Researcher: The target is an SRPBCC domain-containing protein from Alphaproteobacteria, possibly a single domain of it, and the starting design is an 87-residue minibinder.

Target: MTDTMTDSRVYKVTAITDPETGDVEASAVFDTTSERLFHALTTKEICNWWVRPGVFNTQEWTGDIREGGRWGAAGVGGGQPYQLEGEFLTIDKPRKLTLSWKPVGAPVEPATLICDLEPQVSGVCLTLRHTGLPNAEICEKTRAGWETSLVRLQEIIAAEKS

Starting design: SKAKALIKDLYYRYLFALLSQPPPSPDPEEKQRQIEELEKFRKKIKKEMDEILELLKDDPKKYKYIKKIFKPMLERKDKFIEEFENQ

Co-folded model of the target and the binder:
């Protein structure tokens, strides 16, 4: 018999780079509904979880939530402003969201963020795939950023239950 | 193009430097190391900006446009380093 208490942290975050492409895939299970999680991806709530305390804070978010609509995020990192922008490419609420993603003002092709929300027996699995990043170093930094951000979102969702 | 790829890399590295910059350390020796790292990054970015602009020298419209967006990036970094030292 297993008398080891299995860690029931179904909210553990997995974040990896794909060795073939260098693209990022991050996933976590959330104890909530697909609708609640989709809301966290498409509202100013992004300011609550696109943060790393003591390092950077996303402070503003706007979005026209429709295919072809624009989104934008602004914050401060290291005492300096940063801005991100993109376009909603695919919206299949509450199961899928695809958006383009780049630093504001960069005259370059944007990256793509693909979000899949899959209901589980208990909870919802969010999988993020971030593609079109410029090199392996940036992929690793992006992987680490999503890991931190998803942990923060898990904390927010868990706090709602208390 | 080669210039386009380098610009993309530069913008992402600039972004992630902002997203990973810790606050000034209260330890003077560590703070000095932080300042030296910031100055190294600033020199590296300037060198890369110059390399990109050299690649664009035969396209005056792009050259002017890219130089115009690089200038405030460097100025903000210089101001940040100055403020970091005084904190």
């Amino acid at each position: 018999m297993t008398d080891t208490m299995t860690d029931s942290r179904v909210y553990k975050v997995t974040a990896i780079t794909d060795p073939e492409t260098g693209d990022v895939e991050a996933s976590a299970v959330f104890d909530t509904t697909s609708e609640r999680l989709f809301h966290a991806l498409t509202t100013k709530e992004i300011c609550n979880w696109w943060v790393r305390p003591g390092v950077f804070n996303t402070q503003e978010w706007t979005g026209d939530i429709r295919e072809g609509g624009r989104w934008g995020a602004a914050g401060v990192g290291g005492g300096q402003p940063y801005q991100l922008e993109g376009e909603f490419l695919t919206i299949d609420k509450p199961r899928k969201l695809t958006l383009s993603w780049k630093p504001v003002g960069a005259p370059v092709e944007p990256a793509t963020l693909i979000c899949d929300l899959e209901p589980q027996v208990s909870g919802v699995c969010l999988t993020l795939r971030h593609t079109g990043l410029p090199n392996a170093e940036i992929c690793e930094k992006t992987r680490a950023g999503w890991e931190t951000s998803l942990v923060r979102l898990q904390e927010i969702i868990a706090a709602e239950k208390s | 193009s080669k210039a386009k790829a380098l610009i993309k890399d530069l913008y992402y590295r600039y972004l992630f430097a902002l997203l990973s910059q810790p606050p000034p350390s209260p330890d003077p020796e560590e703070k000095q190391r932080q300042i030296e790292e910031l100055e190294k990054f600033r020199k590296k970015i300037k060198k890369e900006m110059d390399e990109i602009l050299e690649l664009l020298k035969d396209d005056p419209k792009k050259y002017k446009y890219i130089k115009k967006i690089f200038k405030p990036m460097l100025e903000r970094k210089d101001k940040f380093i100055e403020e970091f030292e005084n904190q």

How does the binder sit?

Modeller: Mostly on its first helix. Binder I7, K8 and Y11 lie against the target loop around P107, with K8 hydrogen bonding to the target backbone at E109 and G132. Binder Y12 and L15 meet the target strand carrying W101 and P103, F16 rests on the target helix at I138, and L18 and L19 lie near target Q80 and Y82. The binder's third helix adds contacts at target P107 and Q80. All structures and outcomes here come from computation, not from experiment.

Researcher: What does L15P+L18F+Q21L do to the binder?

Modeller: The modelled interaction gets much weaker. Binder L15 packs against target Y82, L84, W101 and P103, while L18 and Q21 meet target G78. The design has no reliable pose, so its contacts are unknown. Proline lacks the backbone NH a helix needs and could distort the main binding helix, but the mutations cannot be separated here.

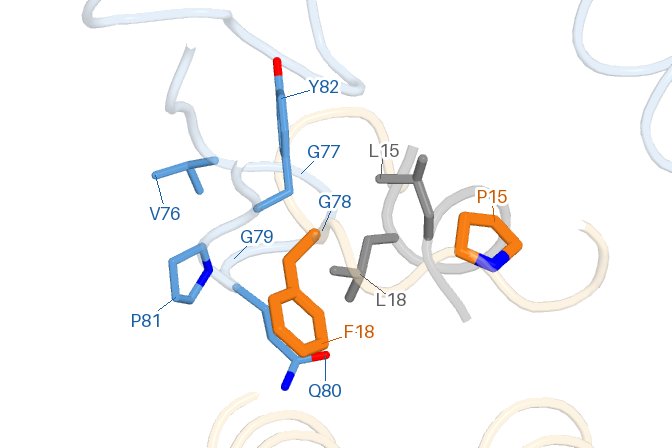
L15P and L18F laid onto the parent's pose near target G78, Q80 and Y82, with old side chains gray, new ones orange and target residues blue. Here and below, any dashes link polar atoms that lie close in one sampled model; only those that persist from model to model count as bonds in the text.

Researcher: And K4E+L15V+I69V?

Modeller: This is predicted to destabilize the complex severely, and the binder cannot be placed with confidence. In the parent sequence, K4 grazes target P107 and V108, and I69 rests on P107. Valine is shorter than leucine or isoleucine, so it may fall short of both the patch under binder L15 and target P107.

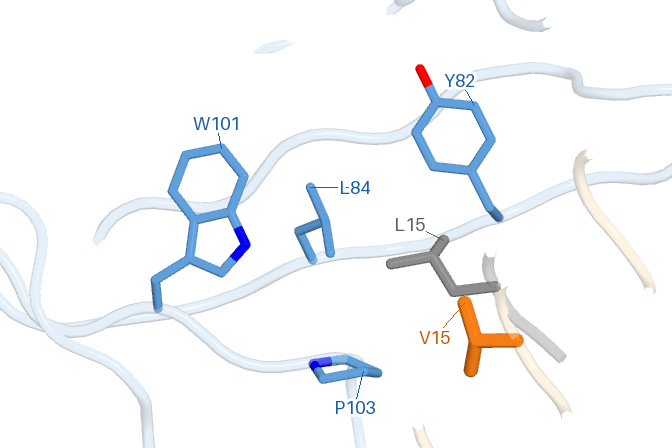
L15V beside target Y82, L84, W101 and P103.

Researcher: How does K4F+Y11K+Y12M fare?

Modeller: The modelled interaction is far weaker, with no dependable pose. Binder Y11 covers target G105, A106 and P107, while Y12 lies among P103, L133, P134 and I138 and hydrogen bonds to the backbone of W101. Flat aromatic rings suit proline-rich surfaces, and flexible chains may be poor substitutes, though neither mutation is isolated.

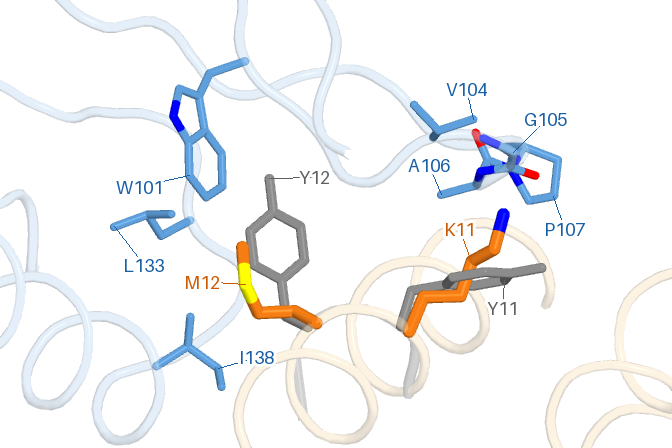
Y12M and Y11K laid onto the parent's pose near target W101, P107, L133 and I138.

Researcher: What about R13K alone?

Modeller: The predicted interaction is essentially unchanged, and the parent sequence stays. Either side chain only brushes target E137 and I138. The positive charge is kept at the rim of the interface, where its exact shape seems to matter little.

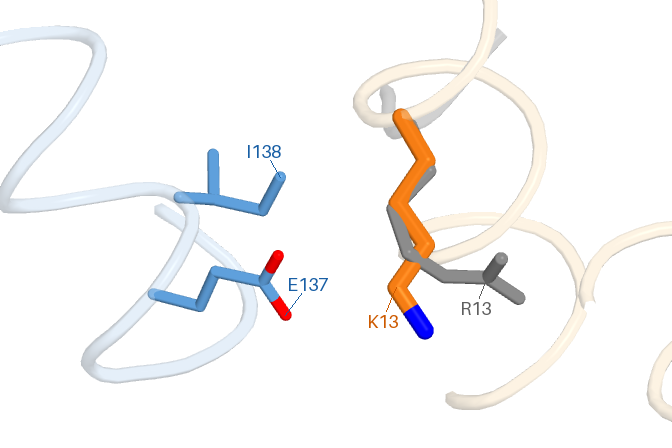
R13K beside target E137 and I138.

Researcher: What happens with D9T+Y12L+F80L?

Modeller: A large destabilization is predicted, and the pose is uncertain. The mutations remove the carboxylate that hydrogen bonds to target N135, the Y12 ring, and the F80 ring lying on target G78, G79 and Q80. Leucine keeps hydrophobic character but has neither a flat face nor a hydroxyl, which may be part of the cost.

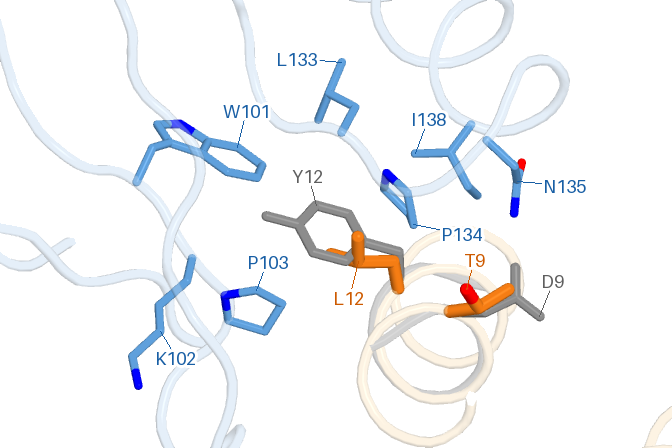
Y12L and D9T laid onto the parent's pose near target W101, P103, P134 and N135.

Researcher: And P26E+I45F+K77F?

Modeller: The modelled interaction gets weaker, without a trustworthy pose. Binder P26, in a loop, and I45, in the second helix, have no lasting contact with the target. K77 hydrogen bonds to target Q80, which phenylalanine's side chain cannot do, but the loss could equally come from the other mutations altering the binder's shape.

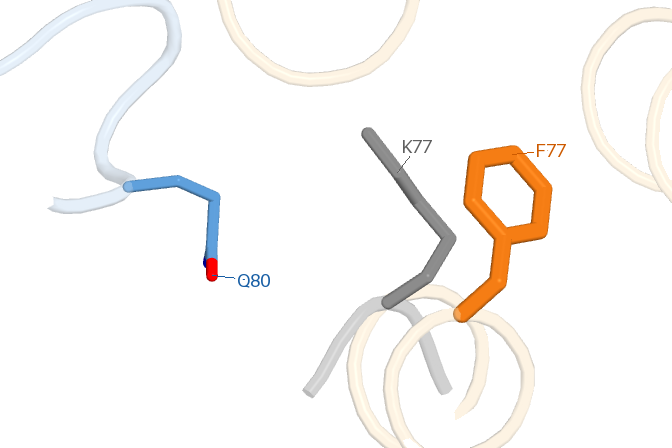
K77F beside target Q80.

Researcher: What does L15M+S20T+E83N give?

Modeller: It is predicted to destabilize the complex, and the binder's placement is again unclear. Binder S20 only skims target V55, and E83 has no steady partner. L15 is the most engaged of them, so flexible methionine may fit the patch at target W101 and P103 less well than leucine, though that remains an inference.

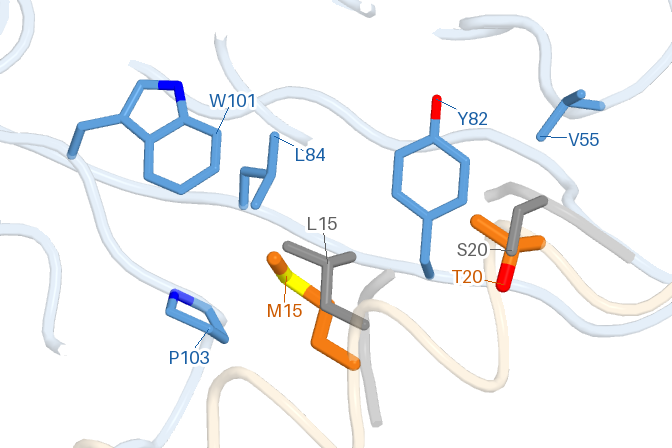
L15M and S20T near target V55, Y82, W101 and P103.

Researcher: What about K8L by itself?

Modeller: The modelled interaction weakens sharply, and no reliable pose emerges. Lysine does double duty here: its carbon chain lies on target V108 and P134, while its amine can donate hydrogen bonds to the backbone carbonyls of E109 and G132. Leucine offers only the greasy part, probably leaving those carbonyls unsatisfied.

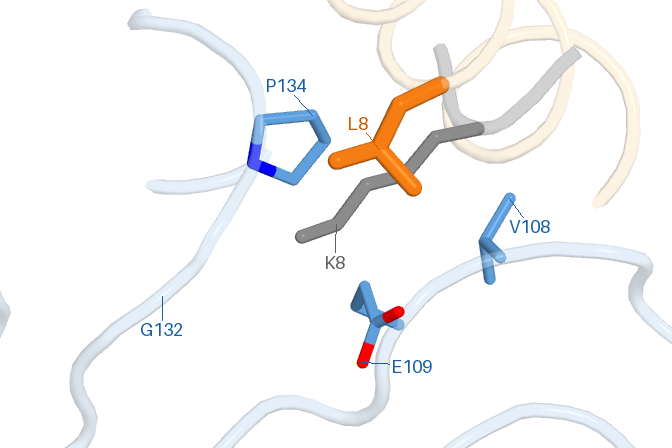
K8L beside target V108, E109, G132 and P134.

Researcher: And P26K?

Modeller: The modelled interaction gets stronger, so this design becomes the parent sequence. Neither proline nor lysine at this binder loop position makes steady contact with the target, so the contacts do not explain the gain. A change in loop flexibility or overall charge is possible.

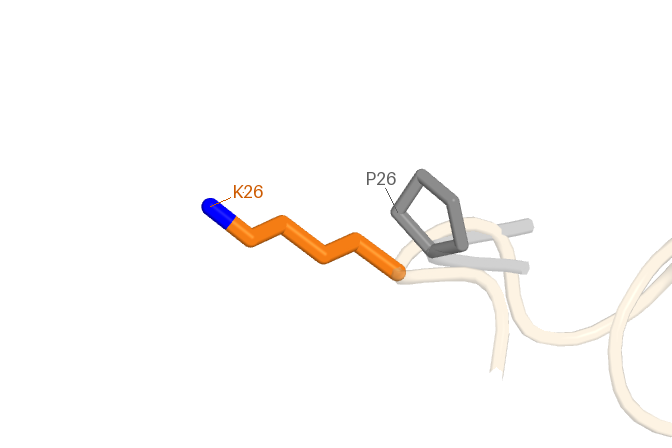
P26K, with no target residue close enough to be drawn.

Researcher: How does K8R do on that parent sequence?

Modeller: It is predicted to destabilize the complex. Arginine keeps the packing on target V108 and P134 and the hydrogen bonds to E109 and G132. Binder Y12 even gains a hydrogen bond to the backbone of target A111, and F16 reaches target W101. The contacts therefore do not account for the loss; perhaps the broad guanidinium group fits less comfortably than lysine's compact amine.

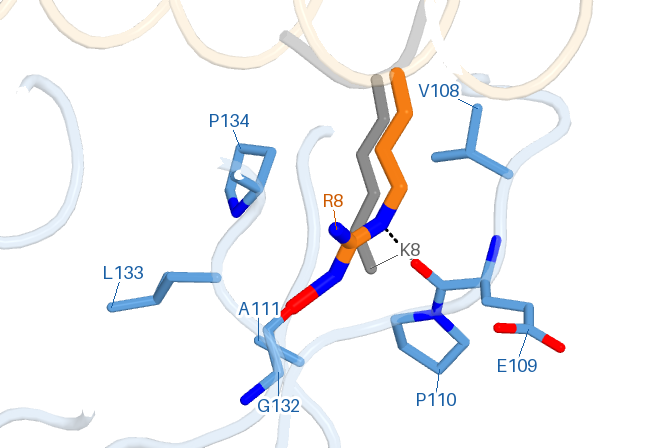
K8R among target V108, E109, A111, G132 and P134.

Researcher: What does L18F do alone?

Modeller: The modelled interaction becomes much weaker. Like leucine in the current parent sequence, phenylalanine lies against target Q80. It also makes a backbone hydrogen bond with target G78, and binder E83 gains a hydrogen bond to Q80. These additions leave the drop unexplained, although a rigid ring may be awkward to accommodate here.

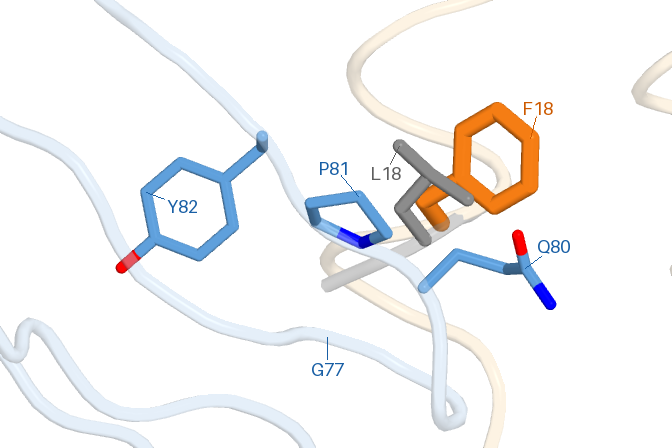
L18F beside target G77, Q80, P81 and Y82.

Researcher: And A17Y+E39K+K62M?

Modeller: This design is predicted to stabilize the complex, and all three mutations pass into the parent sequence. None of these positions steadily touches the target, before or after. Elsewhere, binder P24 settles on target G79 and Y65 on target P107, while binder Q21 and F80 leave target G78. That suggests an indirect adjustment of the fit, which cannot be credited to any one mutation.

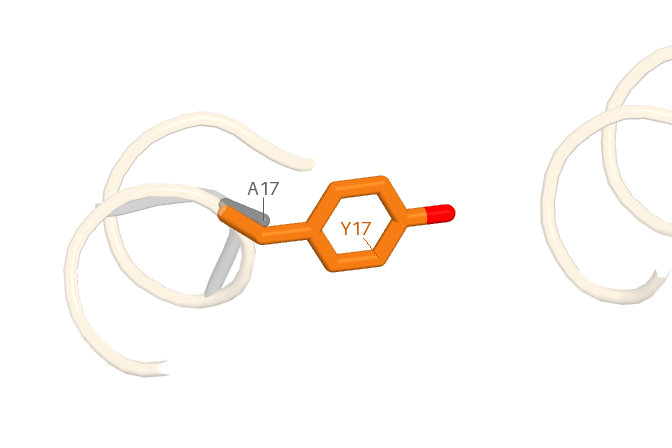
A17Y, with no target residue close enough to be drawn.

Researcher: What comes of K8R+Y11V+L18M?

Modeller: The modelled interaction is far weaker. Binder R8 keeps its hydrogen bonds but trades target P134 for E109. V11 reaches target P103, A106 and V108, but not G105 and P107, which the tyrosine covers. Binder I7 also leaves target P107 and V108, and P24 leaves G79, while M18 stays on Q80 and adds a backbone hydrogen bond with G78. Uncovering the P107 loop plausibly adds to the cost already seen for K8R.

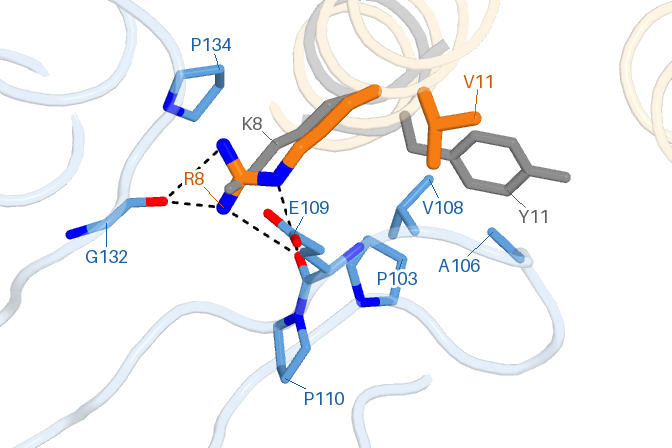
K8R and Y11V near target P103, V108, E109 and G132.

Researcher: How about K8I+P22Y+I66W?

Modeller: The complex is predicted to be heavily destabilized, with the pose left in doubt. Binder P22 and I66 only lightly touch target G78 and P107, respectively, and both become bulky aromatics. Isoleucine, like leucine, cannot supply the K8 side chain's hydrogen bonds, which may be reason enough.

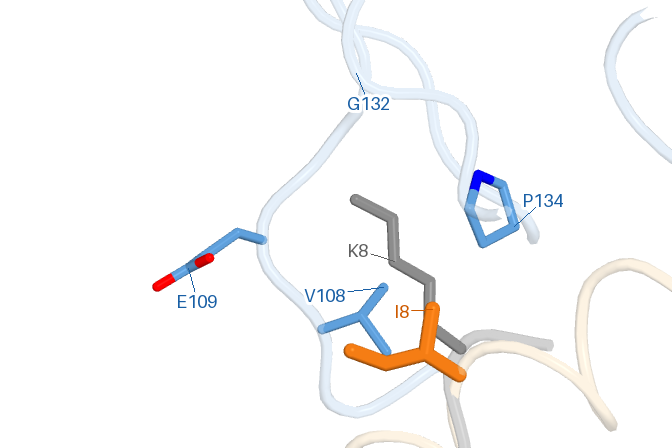
K8I beside target V108, E109, G132 and P134.

Researcher: And D9E+Y65E+I66T?

Modeller: The modelled interaction stays about level, and the parent sequence is retained. Binder E9 lies against target P134 instead of hydrogen bonding to N135, and positions 65 and 66 lose touch with target P107. Those contacts appear dispensable, unless the mutations offset one another.

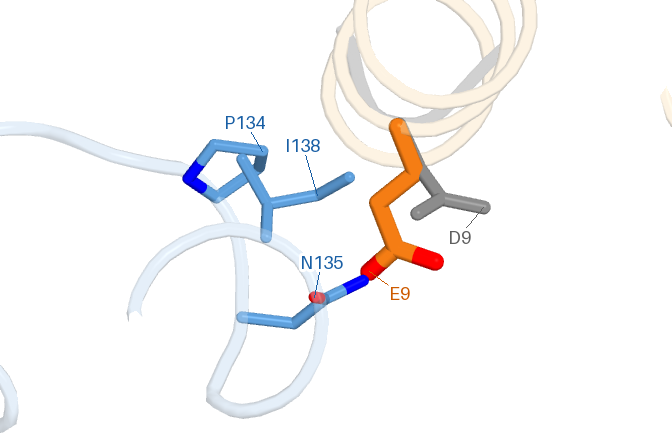
D9E beside target P134, N135 and I138.

Researcher: What does L38H+F41A+K77F do?

Modeller: The modelled interaction strengthens, making this the new parent sequence. Binder L38 loses its slight contact with target Q80, K77 loses its hydrogen bond there, and position 41 stays away from the target. Binder L19 now packs on target G77 and Q80 and forms a backbone hydrogen bond with G78, while Y12 gives up target W101 and I7 gives up V108. The binder seems to reseat itself, though no single mutation can claim the gain. K77F also appears in an earlier design with a weaker prediction, so its companions or the background evidently matter.

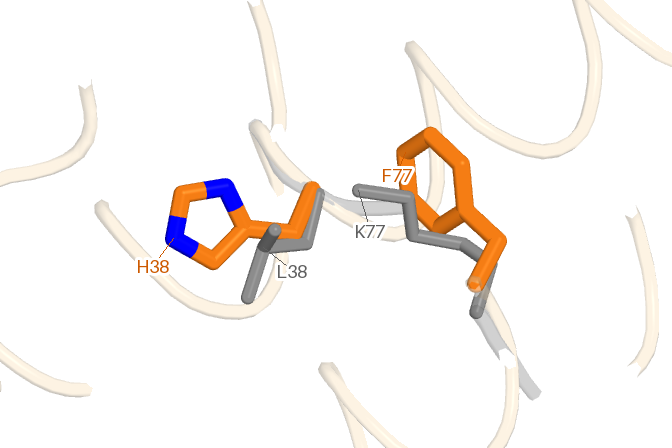
K77F and L38H, with the old binder laid onto the new pose and no target residue close enough to be drawn.

Researcher: What about K8R+D9S+L19K?

Modeller: A much weaker interaction is predicted, with no convincing pose. K8R is unfavorable even alone, and D9S removes the carboxylate that bonds to target N135. L19K puts a charge where leucine nestles against target G77, Q80 and Y82, which could carry a desolvation penalty.

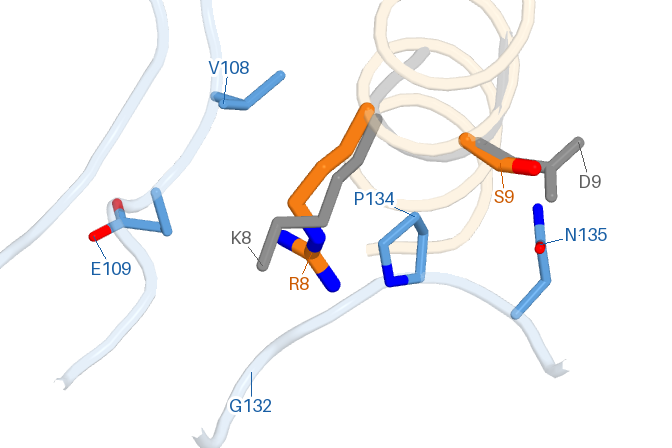
K8R and D9S laid onto the parent's pose near target E109, G132, P134 and N135.

Researcher: And K8H+E37K+Y65K?

Modeller: The modelled interaction gets weaker. Histidine still packs on target V108 and P134 but loses the hydrogen bonds to E109 and G132, probably because it lacks lysine's reach. Binder positions 65 and 66 leave target P107, Y11 leaves G105, and position 37 remains out of contact. The lost bonds are a likely contributor, since losing those P107 contacts is tolerated in another design.

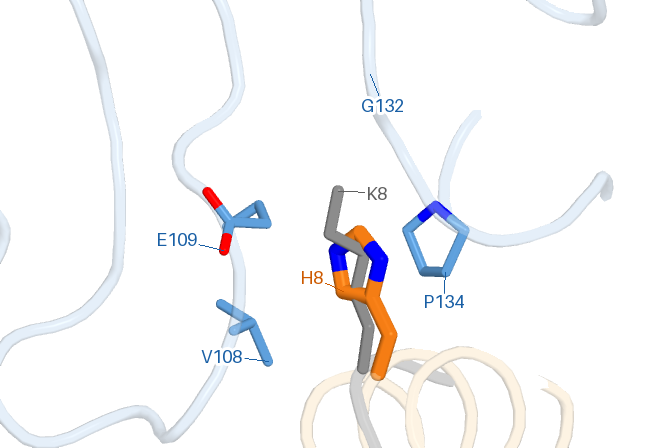
K8H beside target V108, E109, G132 and P134.

Researcher: Which design is best overall?

Modeller: The one carrying A17Y+P26K+L38H+E39K+F41A+K62M+K77F. Its modelled interaction is much stronger than the starting design's, and its pose is confident, although none of the new side chains steadily contacts the target.

Final design: SKAKALIKDLYYRYLFYLLSQPPPSKDPEEKQRQIEEHKKARKKIKKEMDEILELLKDDPKMYKYIKKIFKPMLERFDKFIEEFENQ

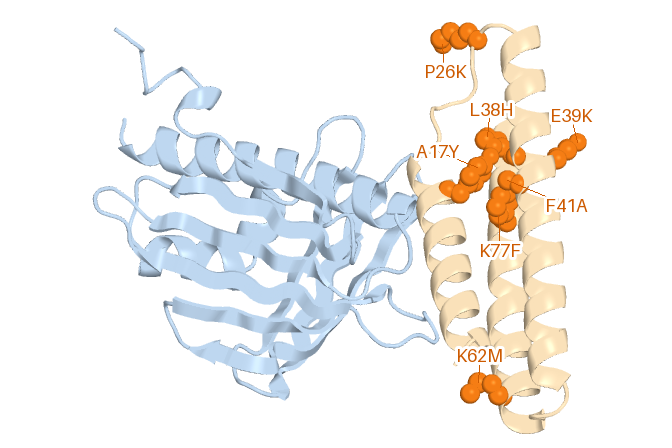
The whole final complex, with the target pale blue, the binder pale orange and side chains that differ from the start as orange spheres.

Researcher: What does this target want from a binder?

Modeller: The predictions favor keeping the first helix's binding face. The clearest preference is lysine at binder position 8, lying across target V108 and P134 and bonding to the backbone of E109 and G132. They also favor tyrosine at 11 over the P107 loop, tyrosine at 12 among target P103, L133, P134 and I138, and leucine at 15 on P103 and at 19 by Q80 and Y82, though these are only changed alongside other mutations. Binder I7 and I69 on target P107, F16 on I138 and K141, R76 bonding to the P81 backbone and F80 on Q80 complete the main interface, with less evidence on alternatives. Binder positions 9, 13, 65 and 66 appear more tolerant.

The predictions argue against replacing binder K8, even with arginine, against phenylalanine at 18, and more tentatively against proline, smaller side chains or added charges in the helix's hydrophobic face. The predicted gains come from mutations at or beyond the edge of the interface, with that face left intact.